Target, a BolA-like protein from Opisthokonta: MSSAAQGGPVELSIREKLTTLLSPSELMITNDSWKHRHHAPMRAQGGGSGETHFSVDVVSDTFKGKTTIQRHRMIHAALADEFAQGLHALSLKTKTEEEFQKATSA

Starting antibody Fv: VH: QVQLRESGPGLVKPSQTLSLTCTVSGDSVSNPLKYWNWIRQRPGRGLEWIGYIIDDGGANYNPSLRSRIAISLETAKNQLSLRLSSVSAADTAIYYCARAGHSDDGETVYLYLDFWGQGTLVTVSS VL: DIQMTQSPSSLSASVGDRVTITCRASHNVDDNLNWYQQKPGKAPKLLIYAADNLQSGVPSRFSGSGSRTDFTLTISSLQPEDFAAYYCQQSLSPFFTFGQGTRLEIK

A model of the two together, with the target as the first chain:
Amino acid sequence: MSSAAQGGPVELSIREKLTTLLSPSELMITNDSWKHRHHAPMRAQGGGSGETHFSVDVVSDTFKGKTTIQRHRMIHAALADEFAQGLHALSLKTKTEEEFQKATSA
Amino acid sequence: QVQLRESGPGLVKPSQTLSLTCTVSGDSVSNPLKYWNWIRQRPGRGLEWIGYIIDDGGANYNPSLRSRIAISLETAKNQLSLRLSSVSAADTAIYYCARAGHSDDGETVYLYLDFWGQGTLVTVSS
Amino acid sequence: DIQMTQSPSSLSASVGDRVTITCRASHNVDDNLNWYQQKPGKAPKLLIYAADNLQSGVPSRFSGSGSRTDFTLTISSLQPEDFAAYYCQQSLSPFFTFGQGTRLEIK
Repeated sequence: MSSAAQGGPVELSIREKLTTLLSPSELMITNDSWKHRHHAPMRAQGGGSGETHFSVDVVSDTFKGKTTIQRHRMIHAALADEFAQGLHALSLKTKTEEEFQKATSA
Repeated sequence: QVQLRESGPGLVKPSQTLSLTCTVSGDSVSNPLKYWNWIRQRPGRGLEWIGYIIDDGGANYNPSLRSRIAISLETAKNQLSLRLSSVSAADTAIYYCARAGHSDDGETVYLYLDFWGQGTLVTVSS
Repeated sequence: DIQMTQSPSSLSASVGDRVTITCRASHNVDDNLNWYQQKPGKAPKLLIYAADNLQSGVPSRFSGSGSRTDFTLTISSLQPEDFAAYYCQQSLSPFFTFGQGTRLEIK
């Protein structure tokens, strides 16, 4: 398995697809699925890895000129395969570089 | 004023395809900021989301019904449609169409069903 | 699928009472939780969106609270027109789901 990350296959796929789509300057992917399964072995549901929920914070100038809903639609469309195969939800936060700099300078 | 109205046959025979149309006024089904939904309510039961479609034809369906659903837009008539195949008595319900609007806080998007049609009863019976 | 569980399933109350209805999500839904009212024979009506935002035209006696998995709808002083079914609904997932509903009846 060639990976610098400790994530499972869905997390790696999300990282790869969003890196290709957005060329992000920041990409933080947090697997939120384990917070519901801390005591027992998890069985894959619908043939997946049990990776069902993620938080994604992404900074990309590909978002320039796009409303927040357009940015979310881009990401959901790019991950259609993952949603078809067991991904339930993404908590998304999207920013341009300018938006990110303003948030970190405040 | 945004208004939605469902229409279609009130009686469908088992194994046939249920077909409904929702006519929209006061907004466009091509509005890129809106989601156009079908919801149903079986007798004595709660609300069940069927699916939605957006302006470019992209759609998402309730996974439990997905194999039997097709939602489409007819933009020239400002309508959305629902086709539900291979119906049984379990598909007897009031069917609603509804618009989802949105809000955002600058980084997150929230969707909610802000306008609903009056609903139409479809009975599946031989 | 994200399952939404409402409690109680039914409730009897008097005009003037303070009423609370809860909704629990099987997975985190952030603040993507909406509340709807449905009167008999009528379509549902949006009351609260994004956990705690009151929809335009909805009386201020309605309020929402909560985040992530646990949410509450509150009616501060129940009125005769508030006797209805109430549904929560999550929209974080592209596959929307409703709670099973809470029927609020006059005592």

The site spans a target helix carrying Thr68, Ile69, His72, Arg73 and His76, the region around Phe83 and His88, a strand from Ala89 to Lys95, and nearby His36 and His53. VH mainly faces the helix, while VL lies against Phe83, His88 and the start of the strand. Binder residues are marked VH or VL, unmarked residues are the target's, and numbering is sequential along each chain.

None of these antibodies has been made or assayed: all structures and binding effects are computed. Each mutant is built on the best design so far and compared with it.

What happens if VH Pro32 goes to Arg, VH Asp104 to Ser and VH Gly106 to Pro?

Prediction: The modelled interface deteriorates sharply. In CDR-H3, VH Ser104 only grazes target Thr68, against which the aspartate packed, although VH Pro106 gains a backbone hydrogen bond there. VH Arg32 keeps the backbone bond to Arg73. These small changes do not explain the large loss, which may reflect how moving prolines alters loop shape.

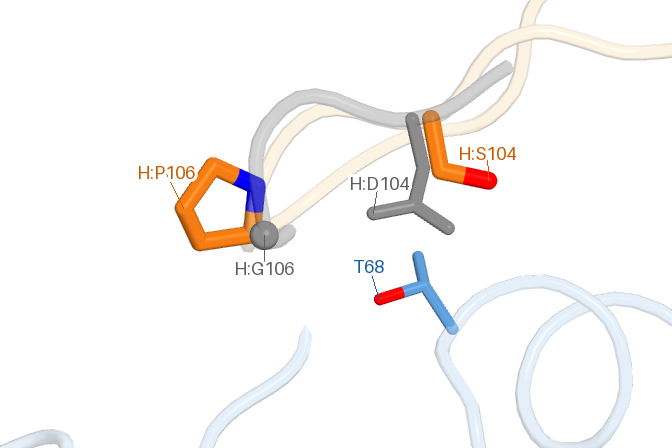
VH Gly106 to Pro and VH Asp104 to Ser beside Thr68, with old side chains gray, new ones orange and target residues blue. Throughout, dashed lines are the polar contacts of just the one model drawn; some don't hold up in repeat predictions, and the text doesn't count them.

How does the starting design respond to VH Ile54 to Phe, VH Asp104 to Ser and VL Leu92 to Phe?

Prediction: Predicted binding is reduced. VH Phe54, in CDR-H2, still rests on Arg73, but VH Ser104 again loosens from Thr68. In CDR-L3, VL Phe92 touches Ala89 and loses Leu90, suggesting that a flat ring fits the strand less well than leucine. Hydrogen bonds from VH Lys34 to Arg73 and VL Asp30 to Ser91 also disappear.

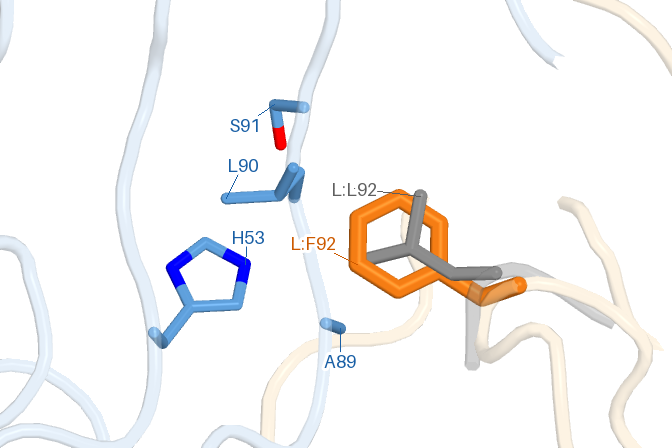
VL Leu92 to Phe, with target His53, Ala89, Leu90 and Ser91.

What about VH Ile54 to Trp, VH Thr108 to Phe and VH Val109 to Ile?

Prediction: This mutant is less likely to bind, by the model. VH Trp54 and VH Ile109 keep their predecessors' helix contacts, and VH Phe108 adds packing on Lys93. New hydrogen bonds form to Thr68 and His88, while VH Lys34 loses its bond to Arg73 and VL His27 leaves His53. This mixed exchange offers no clear cause.

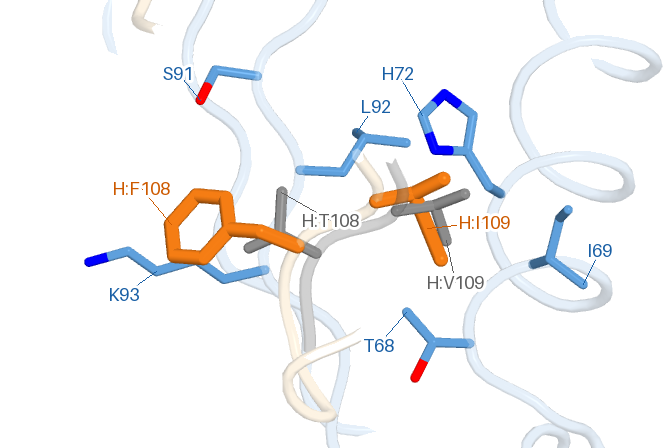
VH Val109 to Ile and VH Thr108 to Phe, with target Thr68, Ile69, His72 and Ser91 to Lys93.

What follows from VH Pro32 to Leu, VH Asp55 to Asn and VL Leu92 to Phe?

Prediction: The predicted effect is negative. VH Leu32 preserves the backbone bond to Arg73, but neutral VH Asn55 cannot replace the aspartate's salt bridge to that arginine and hardly reaches it. VL Phe92 again gives up Leu90. Either loss could contribute.

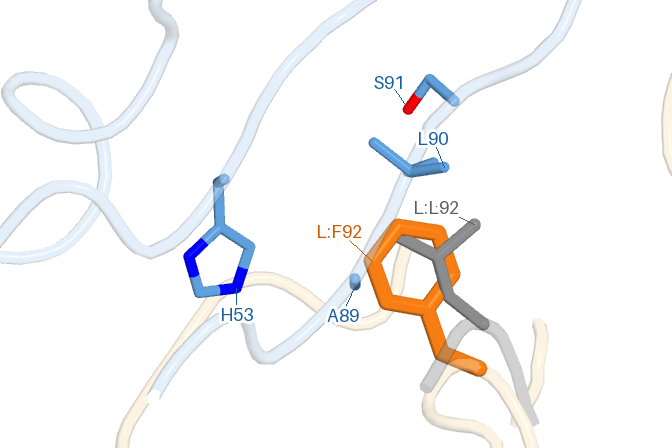
VL Leu92 to Phe beside target His53 and Ala89 to Ser91.

What do VL Asn28 to Tyr and VL Ser93 to Gln do?

Prediction: Predicted binding is essentially unchanged, so neither is kept. VL Tyr28, in CDR-L1, gains packing and a backbone bond with Lys35. VL Gln93 trades the serine's bond to the His88 backbone for packing on His76 and a backbone bond with Leu90. The gains may be offset by lost contacts with Ser91 and Phe83, and by VL Arg24 approaching the similarly charged Arg37.

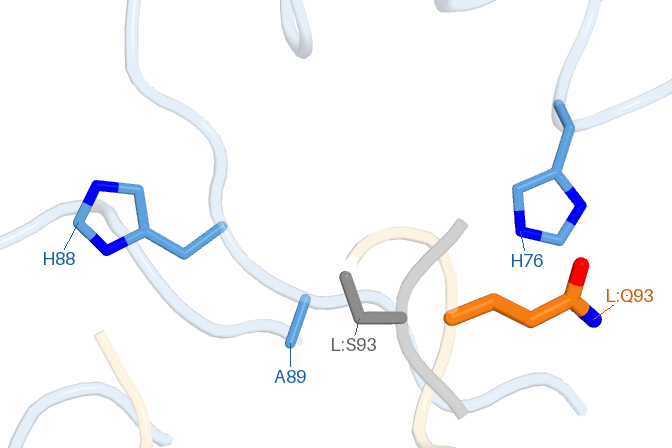
VL Ser93 to Gln, with target His76, His88 and Ala89.

How does the design fare with VH Gly58 to Arg and VL Asn28 to Thr?

Prediction: The modelled interface improves, and both mutations are carried forward. The glycine in CDR-H2 made no lasting contact, whereas the long side chain of VH Arg58 reaches Ala77 on the helix. VL Thr28 loses the asparagine's faint touch on His36 and His53, and VH Gly106 gains a backbone bond to Thr68. The added helix contacts are a plausible cause, though neither mutation is tried alone.

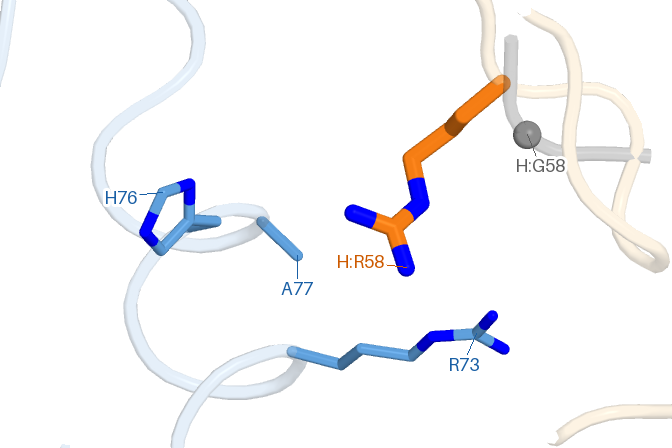
VH Gly58 to Arg, with target Arg73, His76 and Ala77.

On this new background, what comes of VH Asp104 to Gly, VH Thr108 to Ile and VL Ser93 to Met?

Prediction: Binding is less likely, by the model. VH Ile108 packs on Lys93, and VL Met93 moves from His88 and Ala89 to His72 and His76, adding a backbone bond with Leu90. However, VH Gly104 has no side chain to rest on Thr68, and VL Phe95 loses Phe83. Those losses may outweigh the new packing.

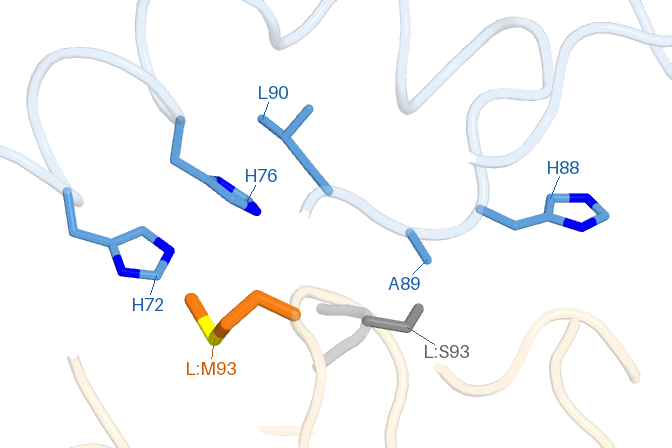
VL Ser93 to Met, with target His72, His76 and His88 to Leu90.

What is the effect of VH Lys34 to Val with VH Glu107 to Ser?

Prediction: Predicted binding stays about level, and the pair is set aside. VH Val34, in CDR-H1, retains the bond to Arg73, which uses its backbone. VH Ser107 keeps a backbone bond with Thr94 but loses the glutamate's contacts with His72 and Lys93 and its salt bridge to Lys95. That bridge seems dispensable, perhaps because water competes for surface charges.

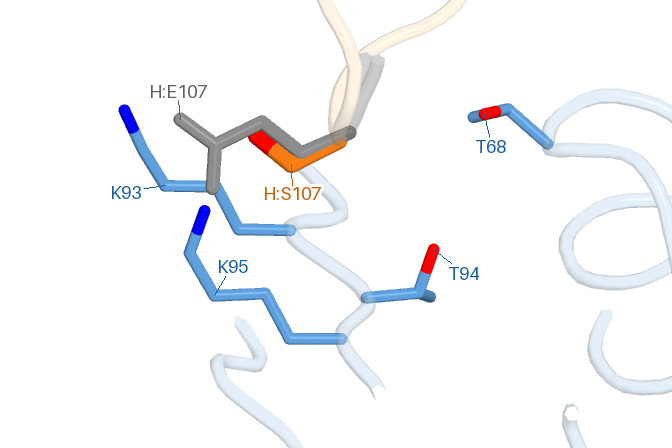
VH Glu107 to Ser, with target Thr68, Lys93, Thr94 and Lys95.

Suppose VH Tyr35 goes to Leu and VL Leu92 to Asp?

Prediction: The predicted effect is strongly negative, and the model cannot place the antibody reliably. VH Tyr35 had packed on Ile69 and Arg73 and hydrogen-bonded to the latter, while VL Leu92 lay on Ala89 and Ser91. Removing the ring and hydroxyl from one contact and putting a charge into the other could both be costly.

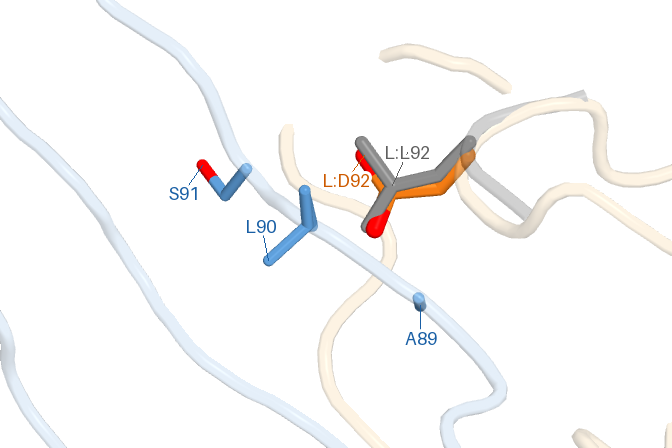
VL Leu92 to Asp laid onto the earlier design's pose, with target Ala89, Leu90 and Ser91.

What results from VH Thr108 to Tyr, VL Ser93 to Gly and VL Pro94 to Thr?

Prediction: Predicted binding is greatly reduced. VH Tyr108 gains packing on Leu92 and Lys93, and VL Thr94 bonds to His88 while keeping Phe83. Yet VL Thr94 loses His76, VL Gly93 only brushes His88 and Ala89, VL Phe95 leaves Phe83, and VH Gly106 loses its bond to Thr68. Adding glycine while removing proline may make CDR-L3 too flexible.

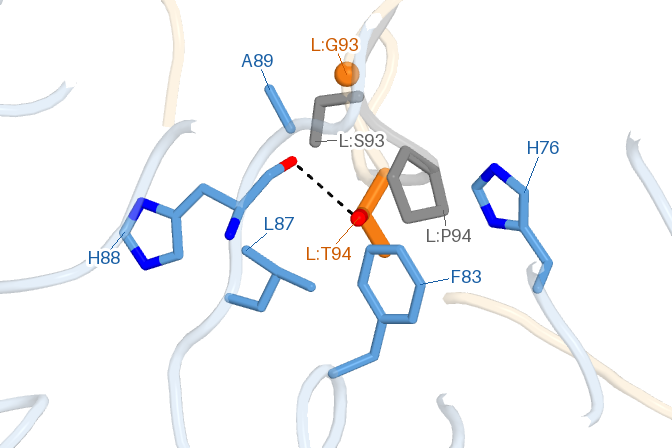
VL Pro94 to Thr and VL Ser93 to Gly, with target His76, Phe83 and Leu87 to Ala89.

How about VH Glu107 to Asp and VH Val109 to Leu?

Prediction: The modelled interface holds roughly steady, and neither mutation is adopted. Although shorter, VH Asp107 reproduces the glutamate's contacts, including the Lys95 salt bridge. VH Leu109 loses Thr68 but still covers Ile69 and His72, so this patch appears to accept another aliphatic shape.

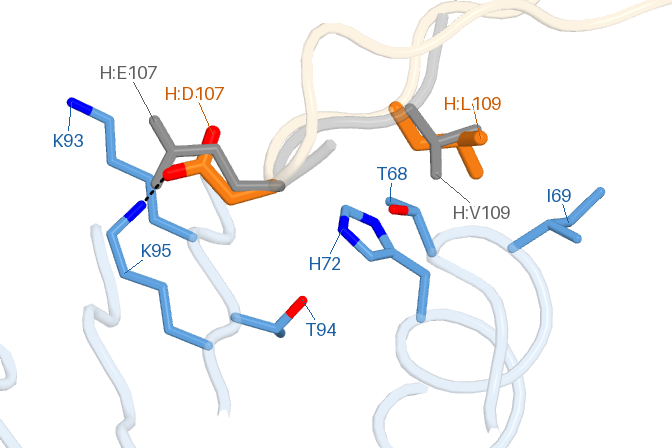
VH Glu107 to Asp and VH Val109 to Leu, with target Thr68, Ile69, His72 and Lys93 to Lys95.

What if VH Ile54 goes to Tyr and VH Gly106 to Asp?

Prediction: The modelled interface deteriorates. VH Tyr54 still packs on Arg73, but VH Asp106 loses the glycine's bond to Thr68. Neighboring VH Glu107 gains packing on Lys95 but loses its backbone bond with Thr94, and VL Leu92 leaves Ser91. The CDR-H3 tip may need a backbone shape that glycine adopts more easily.

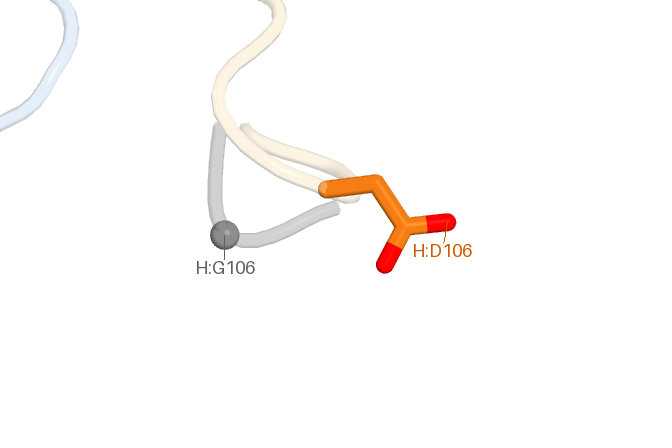
VH Gly106 to Asp, with the old binder laid onto the new pose and no target residue near enough to draw.

Where do VH Tyr35 to Asp and VL Leu92 to Phe lead?

Prediction: This mutant is much less likely to bind, by the model, and its pose shifts. VH Asp35 forms a salt bridge with Arg73, but the tyrosine's packing is gone, as is the existing bridge from VH Asp55. VL Phe92 keeps only Ala89, and contacts with Thr94 and His53 are lost elsewhere. A new charge pair can come at the expense of an established one.

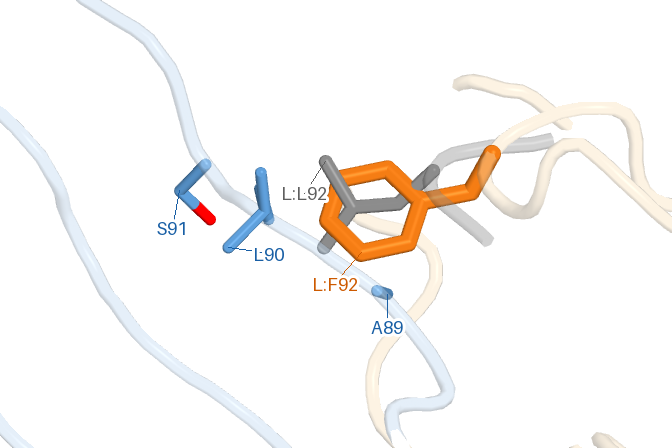
VL Leu92 to Phe next to target Ala89, Leu90 and Serine 91.

What happens with VH Gly101 to Ser, VH Glu107 to Ser and VL Asp30 to His?

Prediction: The predicted effect is positive, and all three join the best design so far. VH Ser107 gives up the salt bridge but packs on Lys93 and Lys95 and bonds through its backbone to Thr94. VL His30 keeps the bond to Ser91, and VH Ser101, like the glycine, makes no steady contact. VL gains contacts with His88, though VL Phe95 loses Phe83. Since VH Ser107 also appeared in a neutral mutant, the benefit may depend on its partners.

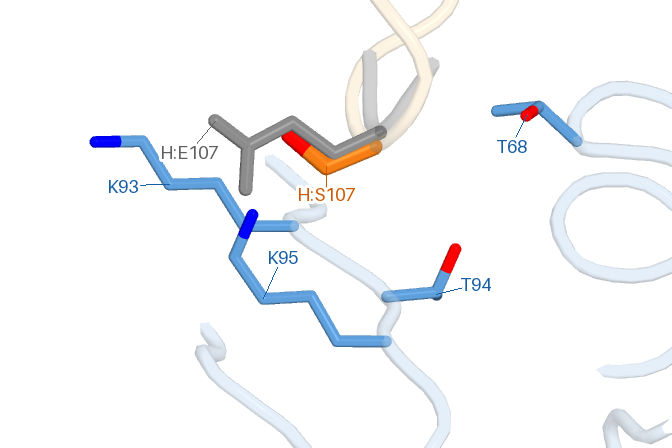
VH Glu107 to Ser beside target Thr68 and Lys93 to Lys95.

Building on that, what do VH Ile54 to Leu and VL Ser93 to Tyr bring?

Prediction: Predicted binding is improved, and both are kept. VL Tyr93 trades the serine's contacts at His88 and Ala89 for packing on His76 and Phe83 and a backbone bond with Leu90. Glutamine and methionine here also reached His76 but not Phe83, so spanning both rings may matter. VH Leu54 stays on Arg73, which loses its contacts with VH Lys34 and VH Tyr35 but gains a salt bridge from VH Asp56. VH Arg58 bonds to the Arg73 backbone, despite bringing like charges close.

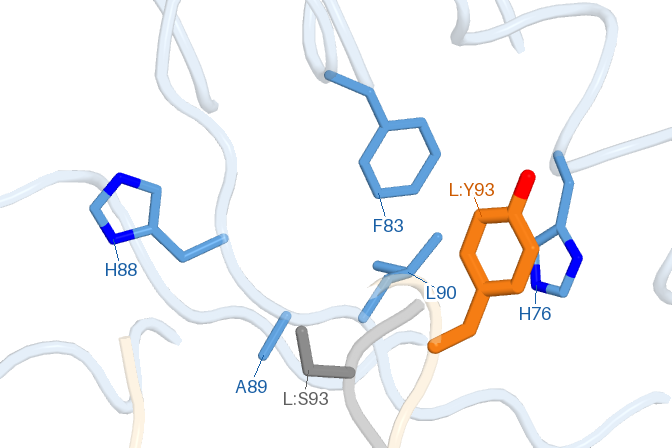
VL Ser93 to Tyr, with target His76, Phe83 and His88 to Leu90.

What about VH Tyr35 to Phe, VH Leu54 to Tyr and VH Asp104 to Glu?

Prediction: Predicted binding falls steeply, with no dependable pose. Beforehand, VH Leu54 packed on Arg73 and VH Asp104 on Thr68, while VH Tyr35 only skimmed Ile69 and Arg73. Larger side chains at the first two sites might crowd the helix, but without a pose the cause remains open.

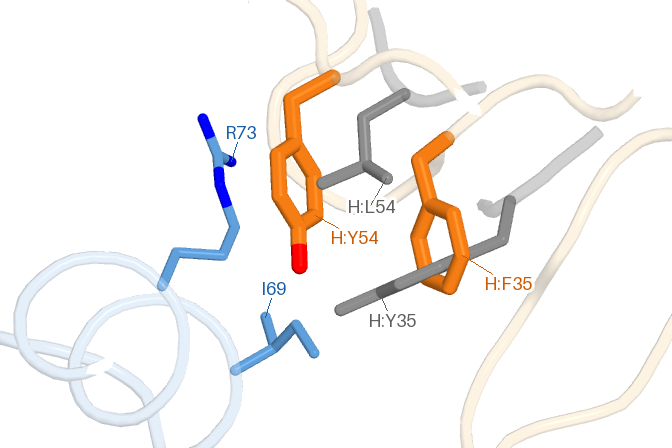
VH Leu54 to Tyr and VH Tyr35 to Phe, with target Ile69 and Arg73.

The best design overall carries VH Ile54 to Leu, Gly58 to Arg, Gly101 to Ser and Glu107 to Ser, together with VL Asn28 to Thr, Asp30 to His and Ser93 to Tyr. It is far more likely to bind than the starting design, by the model, and its interface is predicted with confidence.

Final antibody Fv: VH: QVQLRESGPGLVKPSQTLSLTCTVSGDSVSNPLKYWNWIRQRPGRGLEWIGYILDDGRANYNPSLRSRIAISLETAKNQLSLRLSSVSAADTAIYYCARASHSDDGSTVYLYLDFWGQGTLVTVSS VL: DIQMTQSPSSLSASVGDRVTITCRASHTVHDNLNWYQQKPGKAPKLLIYAADNLQSGVPSRFSGSGSRTDFTLTISSLQPEDFAAYYCQQSLYPFFTFGQGTRLEIK

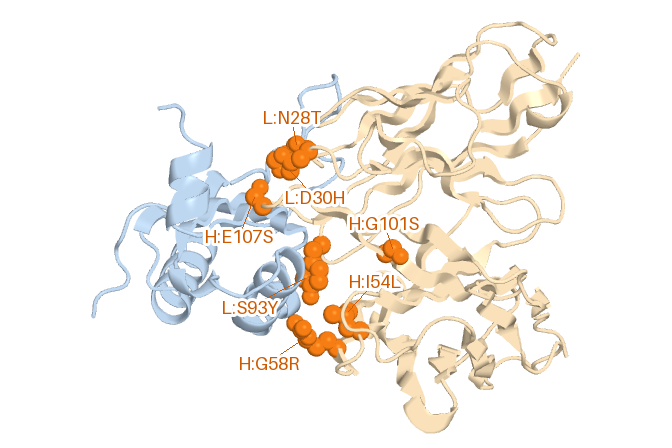
The whole final complex, with the target pale blue, the binder pale orange and side chains that differ from the start as orange spheres.

Because every mutant combines mutations, the lessons for individual positions are inferences. On the helix, the predictions favor meeting Arg73 with acidic VH Asp55 and VH Asp56 and aliphatic VH Leu54, with VH Arg58 reaching its backbone. Thr68, Ile69 and His72 suit a branched hydrophobic residue at VH 109, supported by VH Asp104 and VH Gly106. Along the strand, small polar VH Ser107 serves Lys93 to Lys95 without a salt bridge, and VL Leu92 covers Ala89 to Ser91. His76 and Phe83 favor aromatic VL Tyr93, with VL Pro94 beside it, while CDR-L1 adds contacts around Asp32 to His36, His53 and Ser55.

The predictions argue against aromatic rings at VH 54, bulkier residues at VH 108, and replacing VH Asp104, VH Gly106 or VL Leu92, since every mutant with such a change fares worse. They also favor keeping VH Tyr35: although it makes little contact in the final design, each mutant lacking it suffers a large predicted loss.